Nanobody design against a molybdopterin synthase sulfur carrier subunit

The nanobody covers a surface made of two helical stretches and their neighbouring loops, where small and nonpolar side chains lie among many charged ones. This surface belongs to the sulfur carrier subunit of molybdopterin synthase from Microbacteriaceae. All structures and binding outcomes here are computer predictions, not measurements.

Target sequence: MTRATLRFFAAARAAVGLDEQVVELPDDERATVGRLLAEVRPVEGTSAADWRDVLLRCSFLVDGLTTRDREQLVADGDVVDVMPPFAGG

Starting nanobody: QVQLAETGGGLVQPGGARTLSCAASESMGRIDVMGWYRQAPGKPRELVAEISRRYNTLYGDSLKGRFTISRDNAANTVNLQMNNLAPEDTALYYCNALSFISYDLQQYWGQGTQVTVSS

Backbone model:
Amino acid sequence: MTRATLRFFAAARAAVGLDEQVVELPDDERATVGRLLAEVRPVEGTSAADWRDVLLRCSFLVDGLTTRDREQLVADGDVVDVMPPFAGG
Amino acid sequence: QVQLAETGGGLVQPGGARTLSCAASESMGRIDVMGWYRQAPGKPRELVAEISRRYNTLYGDSLKGRFTISRDNAANTVNLQMNNLAPEDTALYYCNALSFISYDLQQYWGQGTQVTVSS
């Protein structure tokens, strides 16, 4: 069981409607940033188009290391920061 | 590459029901999110429903309660059950899939299947 906390910032926070969400994946799945992100449920009333844009364009901080690699492995108890693209893109 | 094939469209009377199916050419194990979008003439394409590997669902705001998405990994399909259909549901319905592989987020679209609701 991999349990990670996803924290959402700026436009990603606005699109999901949450400061953070805990996501769990069973041991028989590779716990990657992409697989964790795919299980996030934006709150009711947010724009699905905005959330889809975050899914397609965001970057991540995993234990202080910046990456755009959705195959980045995540350990049990890790915190993943979900960041939108920098201003202008 | 993943190819998506929609079936189940057609003409339906108001109040009727219909199930759309989307078959994927590759194993569902490579697909992290699948779903349905629709586009009526002159309107932007909108989310109808999507479902993740872990069966977490998201529905378009106006569609909740009438439509149900399900994922059948054994049949390599995603299905959309539509109930109590109304003329405003008339649209071209597209299957969509997302695969998160390294830096290359891969998005796939089907060609669409038409649902027409008329008395």
């Amino acid at each position: 069981m991999t349990r990670a906390t996803l924290r959402f910032f700026a436009a990603a926070r606005a699109a999901v409607g949450l400061d953070e969400q805990v996501v769990e994946l069973p041991d028989d799945e590779r716990a990657t940033v992409g697989r964790l992100l795919a299980e996030v449920r934006p709150v009711e009333g947010t724009s699905a188009a905005d959330w889809r844009d975050v899914l397609l364009r965001c970057s991540f901080l995993v234990d202080g290391l910046t990456t755009r690699d959705r195959e980045q492995l995540v350990a049990d108890g890790d915190v993943v920061d979900v960041m939108p693209p920098f201003a202008g893109g | 590459q993943v190819q998506l094939a929609e079936t189940g469209g057609g003409l339906v009377q108001p109040g009727g029901a219909r199930t759309l199916s989307c078959a994927a050419s590759e194993s569902m194990g490579r697909i992290d999110v699948m779903g349905w979008y629709r586009q009526a003439p002159g309107k932007p394409r909108e989310l109808v429903a999507e479902i993740s590997r872990r069966y977490n669902t998201l529905y378009g705001d106006s569609l909740k309660g009438r439509f149900t998405i399900s994922r059948d990994n054994a049949a390599n399909t995603v299905n959309l059950q539509m109930n109590n259909l109304a003329p405003e549901d008339t649209a071209l319905y597209y299957c969509n899939a997302l695969s998160f592989i390294s830096y290359d987020l891969q998005q796939y679209w089907g060609q669409g299947t038409q649902v027409t609701v008329s008395s």

Residues are numbered sequentially along each chain, not by an antibody scheme. Each candidate makes substitutions in the baseline, the best binder so far, and is compared with it.

1. The binder's CDR2 residue Arg54 lies against target Leu25, Pro26 and Glu39 and forms a salt bridge with Glu29. What does Arg54Leu do? Computed binding goes up, and this becomes the baseline. Leucine keeps the Pro26 and Glu39 contacts and the backbone hydrogen bond to Glu39, while binder Arg30 now pairs with Glu29. A compact nonpolar side chain may be enough here when another residue supplies the charge.

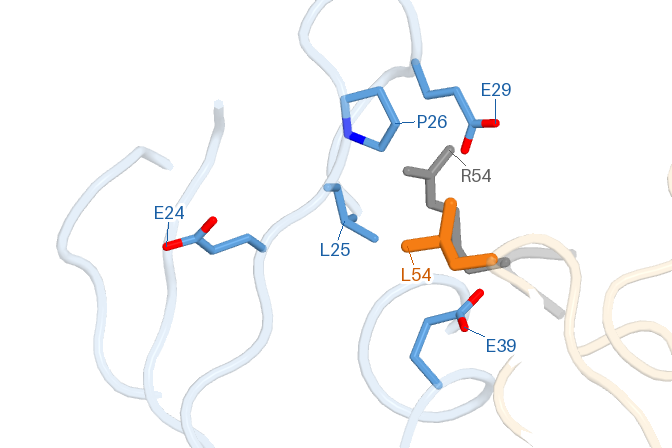
Arg54Leu near target Pro26, Glu29 and Glu39, with the old side chain gray, the new one orange and target residues blue. Only one of the repeated predictions is pictured each time, with dashes for its possible hydrogen bonds; the text follows the consensus of the predictions, so the two can differ.

2. Binder Thr57 only grazes target Arg41, while Phe100 in CDR3 rests on target Gly34, Leu37, Ala38 and Leu55. How does Thr57Trp/Phe100Arg fare? It ranks lower and is dropped. Tryptophan adds no real contact. Arginine gains a salt bridge to target Glu71, but leaves the nonpolar patch and approaches the positive Arg35. That exchange is a plausible cause, though two residues change at once.

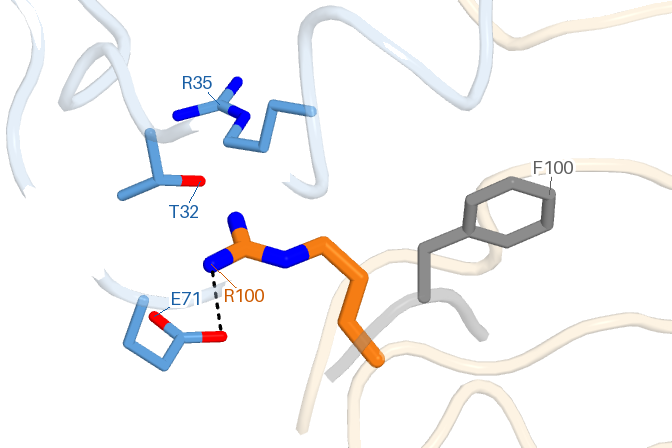
Phe100Arg with target Thr32, Arg35 and Glu71, the old binder overlaid on the new pose.

3. Binder Ser52 touches target Glu39 and hydrogen bonds to it. Does the extra methyl group of Ser52Thr matter? Predicted affinity is about the same, so the baseline stays. Threonine retains the hydrogen bond and reaches target Arg41, while binder Val33 loses contact with target Ala38. Either small hydroxyl side chain seems to serve.

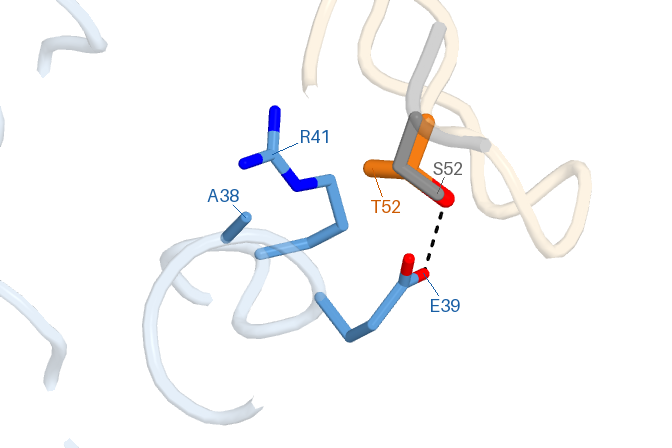
Ser52Thr beside target Ala38, Glu39 and Arg41.

4. Alongside Ser52 and its bond to target Glu39, binder Arg53 pairs with target Glu29, and binder Tyr103 lies on target Arg68 and Asp69. What follows from Ser52Thr/Arg53Glu/Tyr103Phe? This candidate is predicted to bind more tightly, and all three substitutions are carried forward. Glu53 forms a salt bridge with target Arg35, despite nearby negative charges on target Asp28 and Glu39. Thr52 and Phe103 preserve their predecessors' contacts. The new charge pair is an appealing explanation, but it is not tested alone.

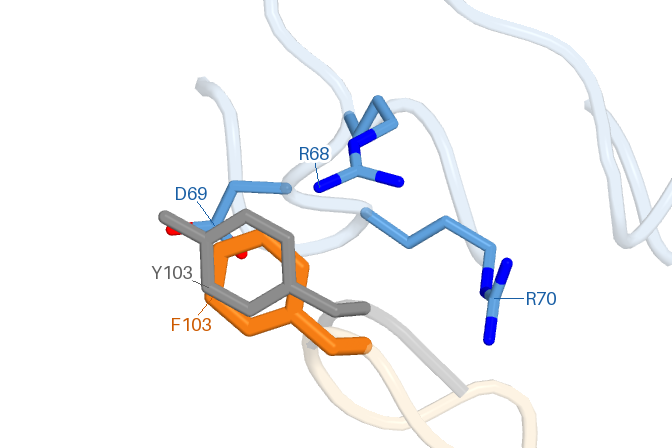
Tyr103Phe beside target Arg68, Asp69 and Arg70.

5. Two binder leucines make nonpolar contacts, Leu58 with target Pro42 and Trp51, and Leu105 with target Leu56. What happens when Leu58Ser/Leu105Asn makes both polar? Computed binding goes down sharply, and the leucines stay. Ser58 trades its contacts for a hydrogen bond to target Arg41. Asn105 still touches target Leu56 and hydrogen bonds to its backbone and to Arg70. These bonds, which compete with water, probably cannot repay the lost nonpolar burial.

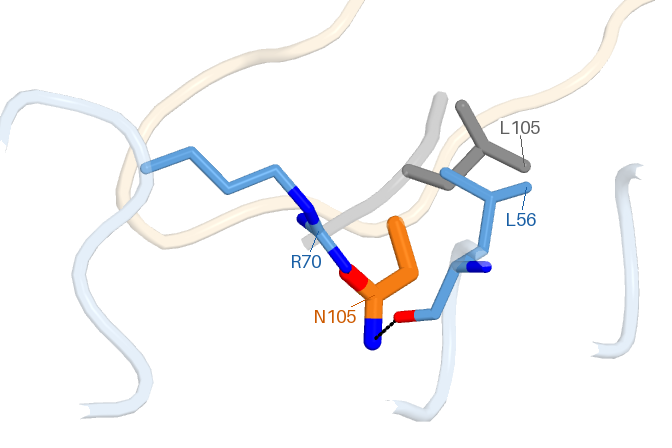
Leu105Asn with target Leu56 and Arg70, the old binder overlaid on the new pose.

6. Binder Phe100 now spans target Gly34, Leu37, Ala38, Leu56 and Arg70, and binder Ser102 makes a backbone hydrogen bond with Arg70. How does the conservative pair Phe100Leu/Ser102Thr compare? It ranks far lower and is discarded. Thr102 keeps the hydrogen bond, but Leu100 reaches only Ala38, and binder Glu53 loses its bridge to target Arg35. The likeliest reading is that leucine cannot cover the patch as a broad ring does.

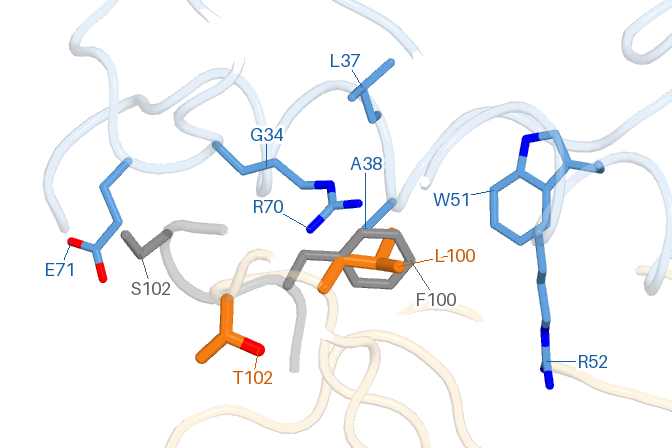
Phe100Leu/Ser102Thr with target Gly34, Leu37, Ala38 and Arg70.

7. Binder Leu58 sits against target Pro42 and Trp51, and binder Leu98 against target Arg52. What is the effect of enlarging both with Leu58Phe/Leu98Phe? Predicted affinity decreases steeply, leaving the baseline unchanged. Phe98 adds contact with target Leu56, but Phe58 only brushes its surroundings, and binder Glu50 loses its salt bridge to target Arg41. The ring may fit poorly at position 58, although this pair cannot settle that.

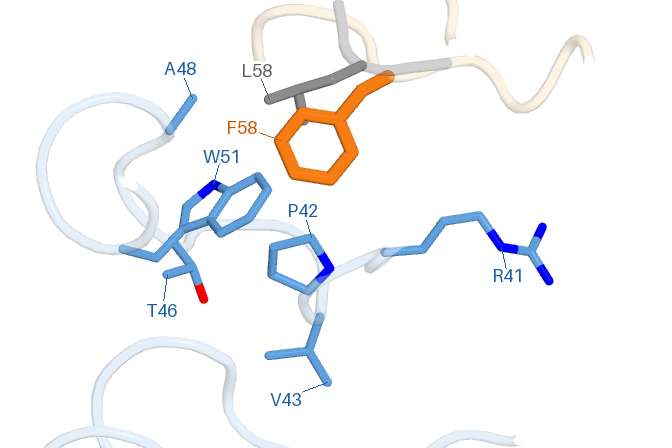
Leu58Phe among target Arg41, Pro42, Thr46, Ala48 and Trp51.

8. Binder Asp104 in CDR3 has only a glancing contact with target Arg70. What comes of removing its side chain with Asp104Gly? The substitution is predicted to boost binding and joins the baseline. Glycine merely skims target Leu56 and Arg70, and a few contacts elsewhere disappear, so the contacts do not explain the gain. Glycine may let the loop adopt a more comfortable backbone shape.

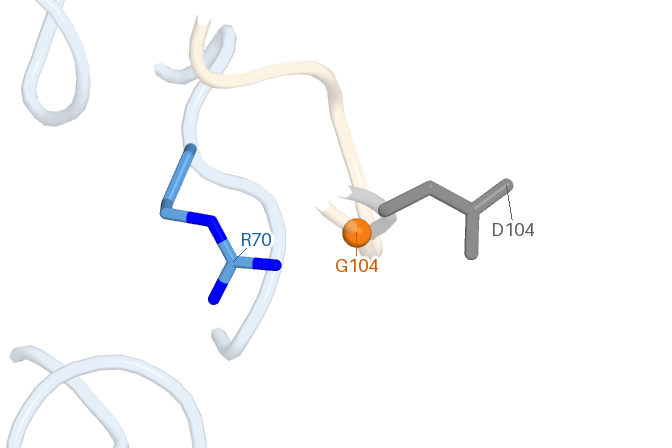
Asp104Gly near target Arg70.

9. Binder Ile101 makes a backbone hydrogen bond with target Arg70. Does the change in branching from Ile101Leu register? Computed binding hardly moves, and isoleucine is retained. The hydrogen bond persists. Binder Leu98 regains contact with target Arg52, while Phe100 loses touch with target Gly34 and Arg70. A contact made through the backbone is probably indifferent to so modest a swap.

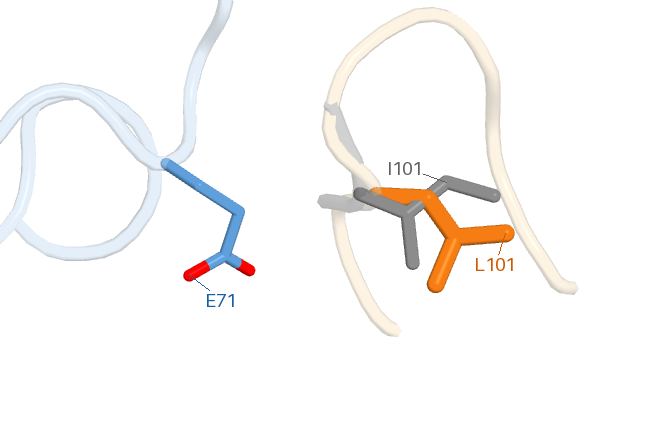
Ile101Leu near target Glu71.

10. Binder Glu50 bridges target Arg41 and Arg52, while binder Ser102 hydrogen bonds to target Asp69 and the backbone of Arg70. Where does Glu50Ile/Ser102Lys rank? It falls far below the baseline and is set aside. Lys102 gains salt bridges to target Asp69 and Glu71, but Ile50 hardly reaches Arg52 and pairs with neither arginine. Stripping both of their acidic partner may cost more than lysine returns.

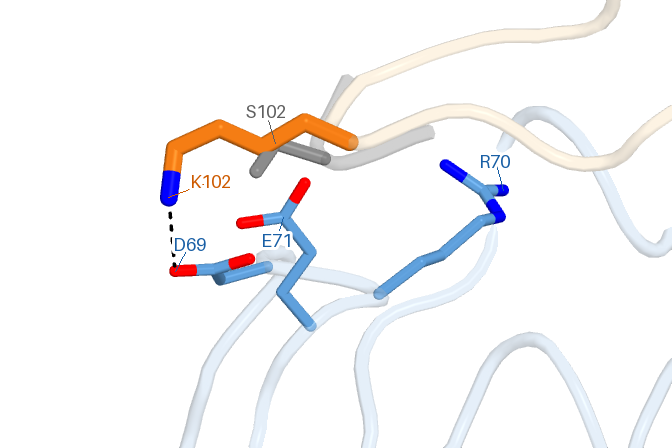
Ser102Lys with target Asp69, Arg70 and Glu71.

11. Binder Met28 in CDR1 has no lasting target contact, whereas Phe100 covers the patch around target Leu37 and Ala38. What does Met28Ser/Phe100Tyr bring? Predicted affinity increases, and both substitutions enter the baseline. Tyr100 touches the same five residues as phenylalanine, Ser28 makes no steady contact, and binder Leu98 rests on target Arg52 again. Keeping a ring preserves the coverage, but the contacts do not reveal which substitution helps.

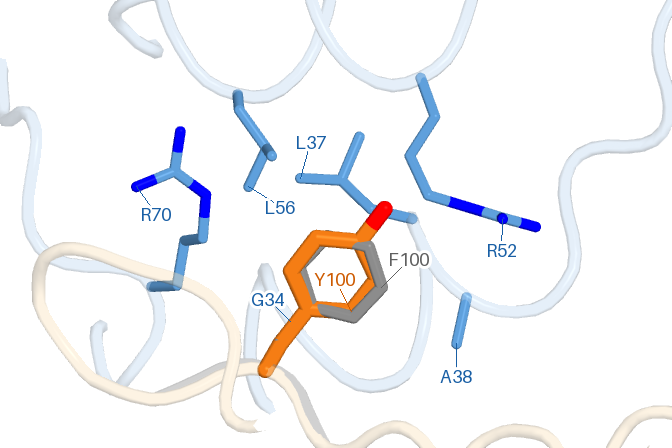
Phe100Tyr with target Gly34, Leu37, Ala38, Leu56 and Arg70.

12. Binder Leu98 leans on target Arg52. What does Leu98Phe do by itself? It ranks about level with the baseline, which keeps its leucine. Phenylalanine lies against the same arginine, so either nonpolar side chain appears acceptable. This points to Leu58Phe as the likelier problem in candidate 7, although the baseline has since changed.

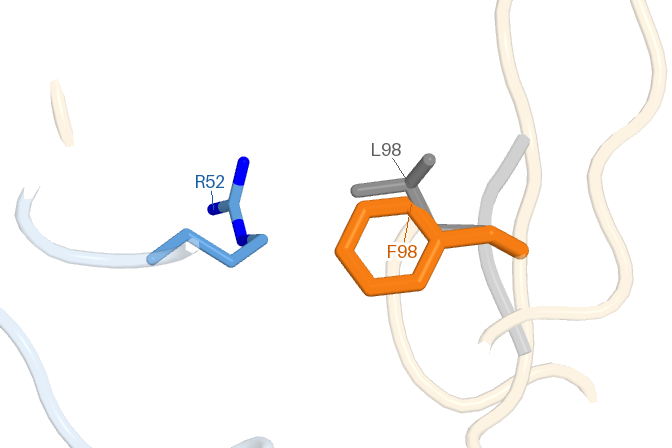
Leu98Phe beside target Arg52.

13. Binder Thr52 hydrogen bonds to target Glu39 and touches Arg41. Binder Val33 lightly contacts target Ala38 and Arg41, as Ile101 does Arg70 and Glu71. How does Val33Tyr/Thr52Phe/Ile101Val perform? It is predicted to bind far more weakly and is not kept. The model cannot place this binder reliably, so its contacts are unknown. Phenylalanine cannot replace the hydroxyl's bond to Glu39, and two new rings might crowd the interface, but neither explanation is established.

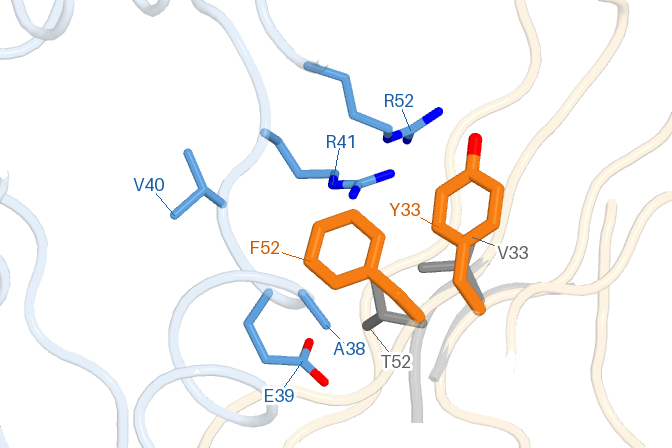
Thr52Phe and Val33Tyr overlaid on the baseline's pose, near target Ala38, Glu39 and Arg41.

14. Binder Glu50 pairs with target Arg41 and Arg52, and binder Thr57 is at the fringe of Arg41. What results from Glu50Gln/Thr57Arg? The pair is predicted to diminish binding greatly, so the baseline holds. Gln50 manages a hydrogen bond to Arg52 but no salt bridges, and Arg57 finds no stable partner. Glutamine is close to glutamate in shape, so this and candidate 10 suggest that the charge matters, though both include a second substitution.

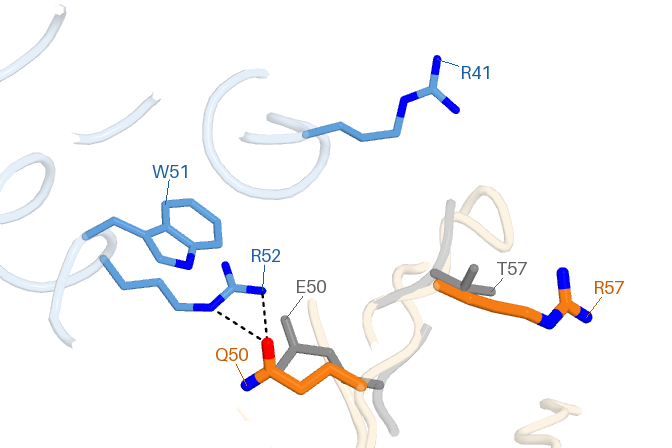
Glu50Gln/Thr57Arg with target Arg41, Trp51 and Arg52.

15. Binder Thr52 sits against target Glu39 and Arg41, and binder Leu105 against target Leu56. What do the two amides of Thr52Asn/Leu105Gln change? Computed binding drops a long way, and the candidate is left behind. No dependable model of the complex emerges. Asparagine may not reproduce the short hydroxyl's geometry, or glutamine may suit the nonpolar contact poorly, and the two possibilities cannot be separated.

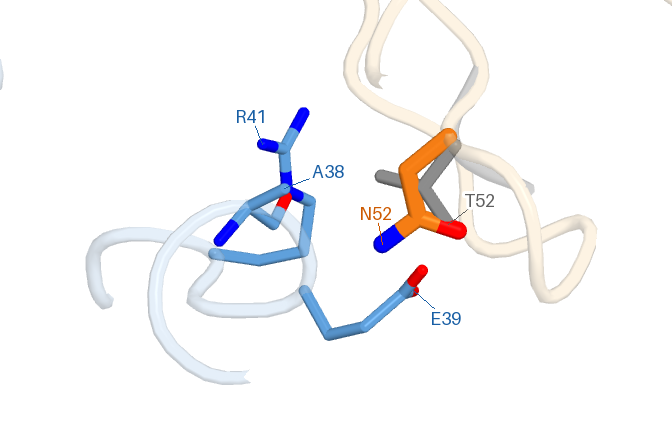
Thr52Asn overlaid on the baseline's pose, with target Ala38, Glu39 and Arg41.

16. Binder Tyr100 covers target Gly34, Leu37, Ala38, Leu56 and Arg70. How does Tyr100Arg fare alone? Predicted affinity decreases greatly, and tyrosine stays. Arginine keeps only Gly34 from that group and lies against the like-charged target Arg35. This single substitution ties the loss to position 100, probably through lost nonpolar coverage and repulsion, and supports the reading of candidate 2.

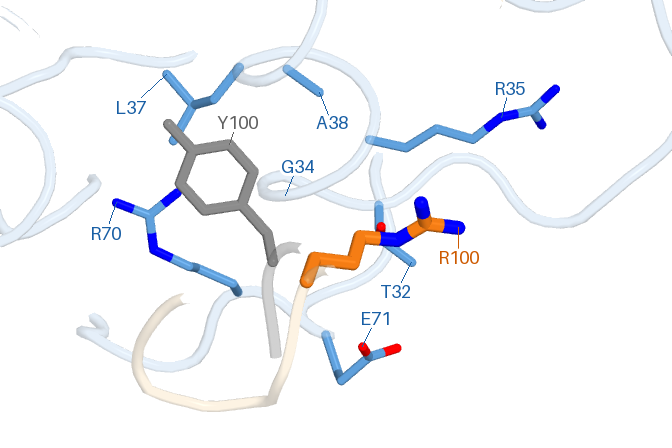
Tyr100Arg among target Gly34, Arg35, Leu37, Ala38 and Arg70.

17. Binder Arg30 forms a salt bridge with target Glu29 while lying against the positive target Arg35. What is the net effect of Arg30Asn? Computed binding is essentially unchanged, and the baseline keeps arginine. Asparagine loses the bridge and only grazes Arg35. The attraction and repulsion removed may roughly cancel.

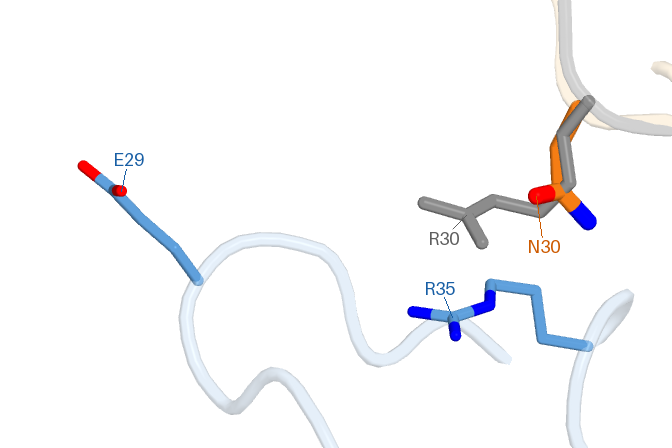
Arg30Asn near target Glu29 and Arg35.

The best design is candidate 11, which carries Met28Ser/Ser52Thr/Arg53Glu/Arg54Leu/Phe100Tyr/Tyr103Phe/Asp104Gly. It ranks far higher than the starting nanobody, and its interface is predicted with confidence.

Final nanobody: QVQLAETGGGLVQPGGARTLSCAASESSGRIDVMGWYRQAPGKPRELVAEITELYNTLYGDSLKGRFTISRDNAANTVNLQMNNLAPEDTALYYCNALSYISFGLQQYWGQGTQVTVSS

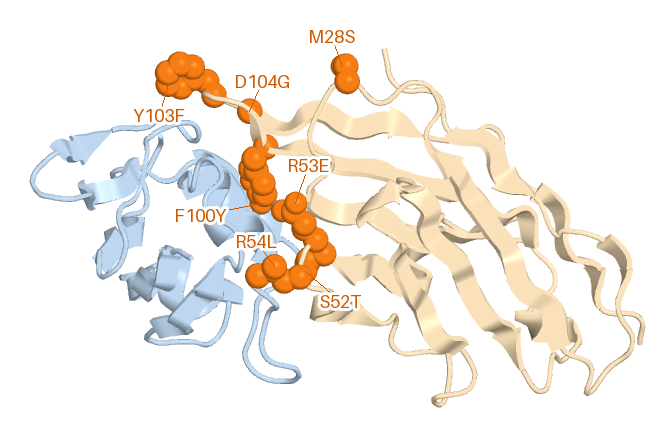
The final complex, with the target pale blue, the binder pale orange and side chains that differ from the start as orange spheres.

What does this target want from a binder? Most clearly, the predictions favor an aromatic ring at binder position 100, spread over target Gly34, Leu37, Ala38, Leu56 and Arg70. In CDR2, they favor glutamate at 50 for target Arg41 and Arg52, serine or threonine at 52 for target Glu39, and leucine at 54 beside target Pro26. They also favor glycine at binder position 104 and leucines at 58 and 105, which meet target Pro42 and Leu56 respectively. The evidence for 50, 58 and 105 comes only from combined substitutions, as does that for Glu53 opposite target Arg35.

Binder Ser102 and Phe103 hold the target loop from Arg68 to Arg70, while positions 30, 98 and 101 tolerate the single swaps tried. The predictions argue against arginine at binder position 100 and, less directly, against leucine there, losing the charge at 50, larger residues at 52 or 58, and trading nonpolar contacts for extra hydrogen bonds.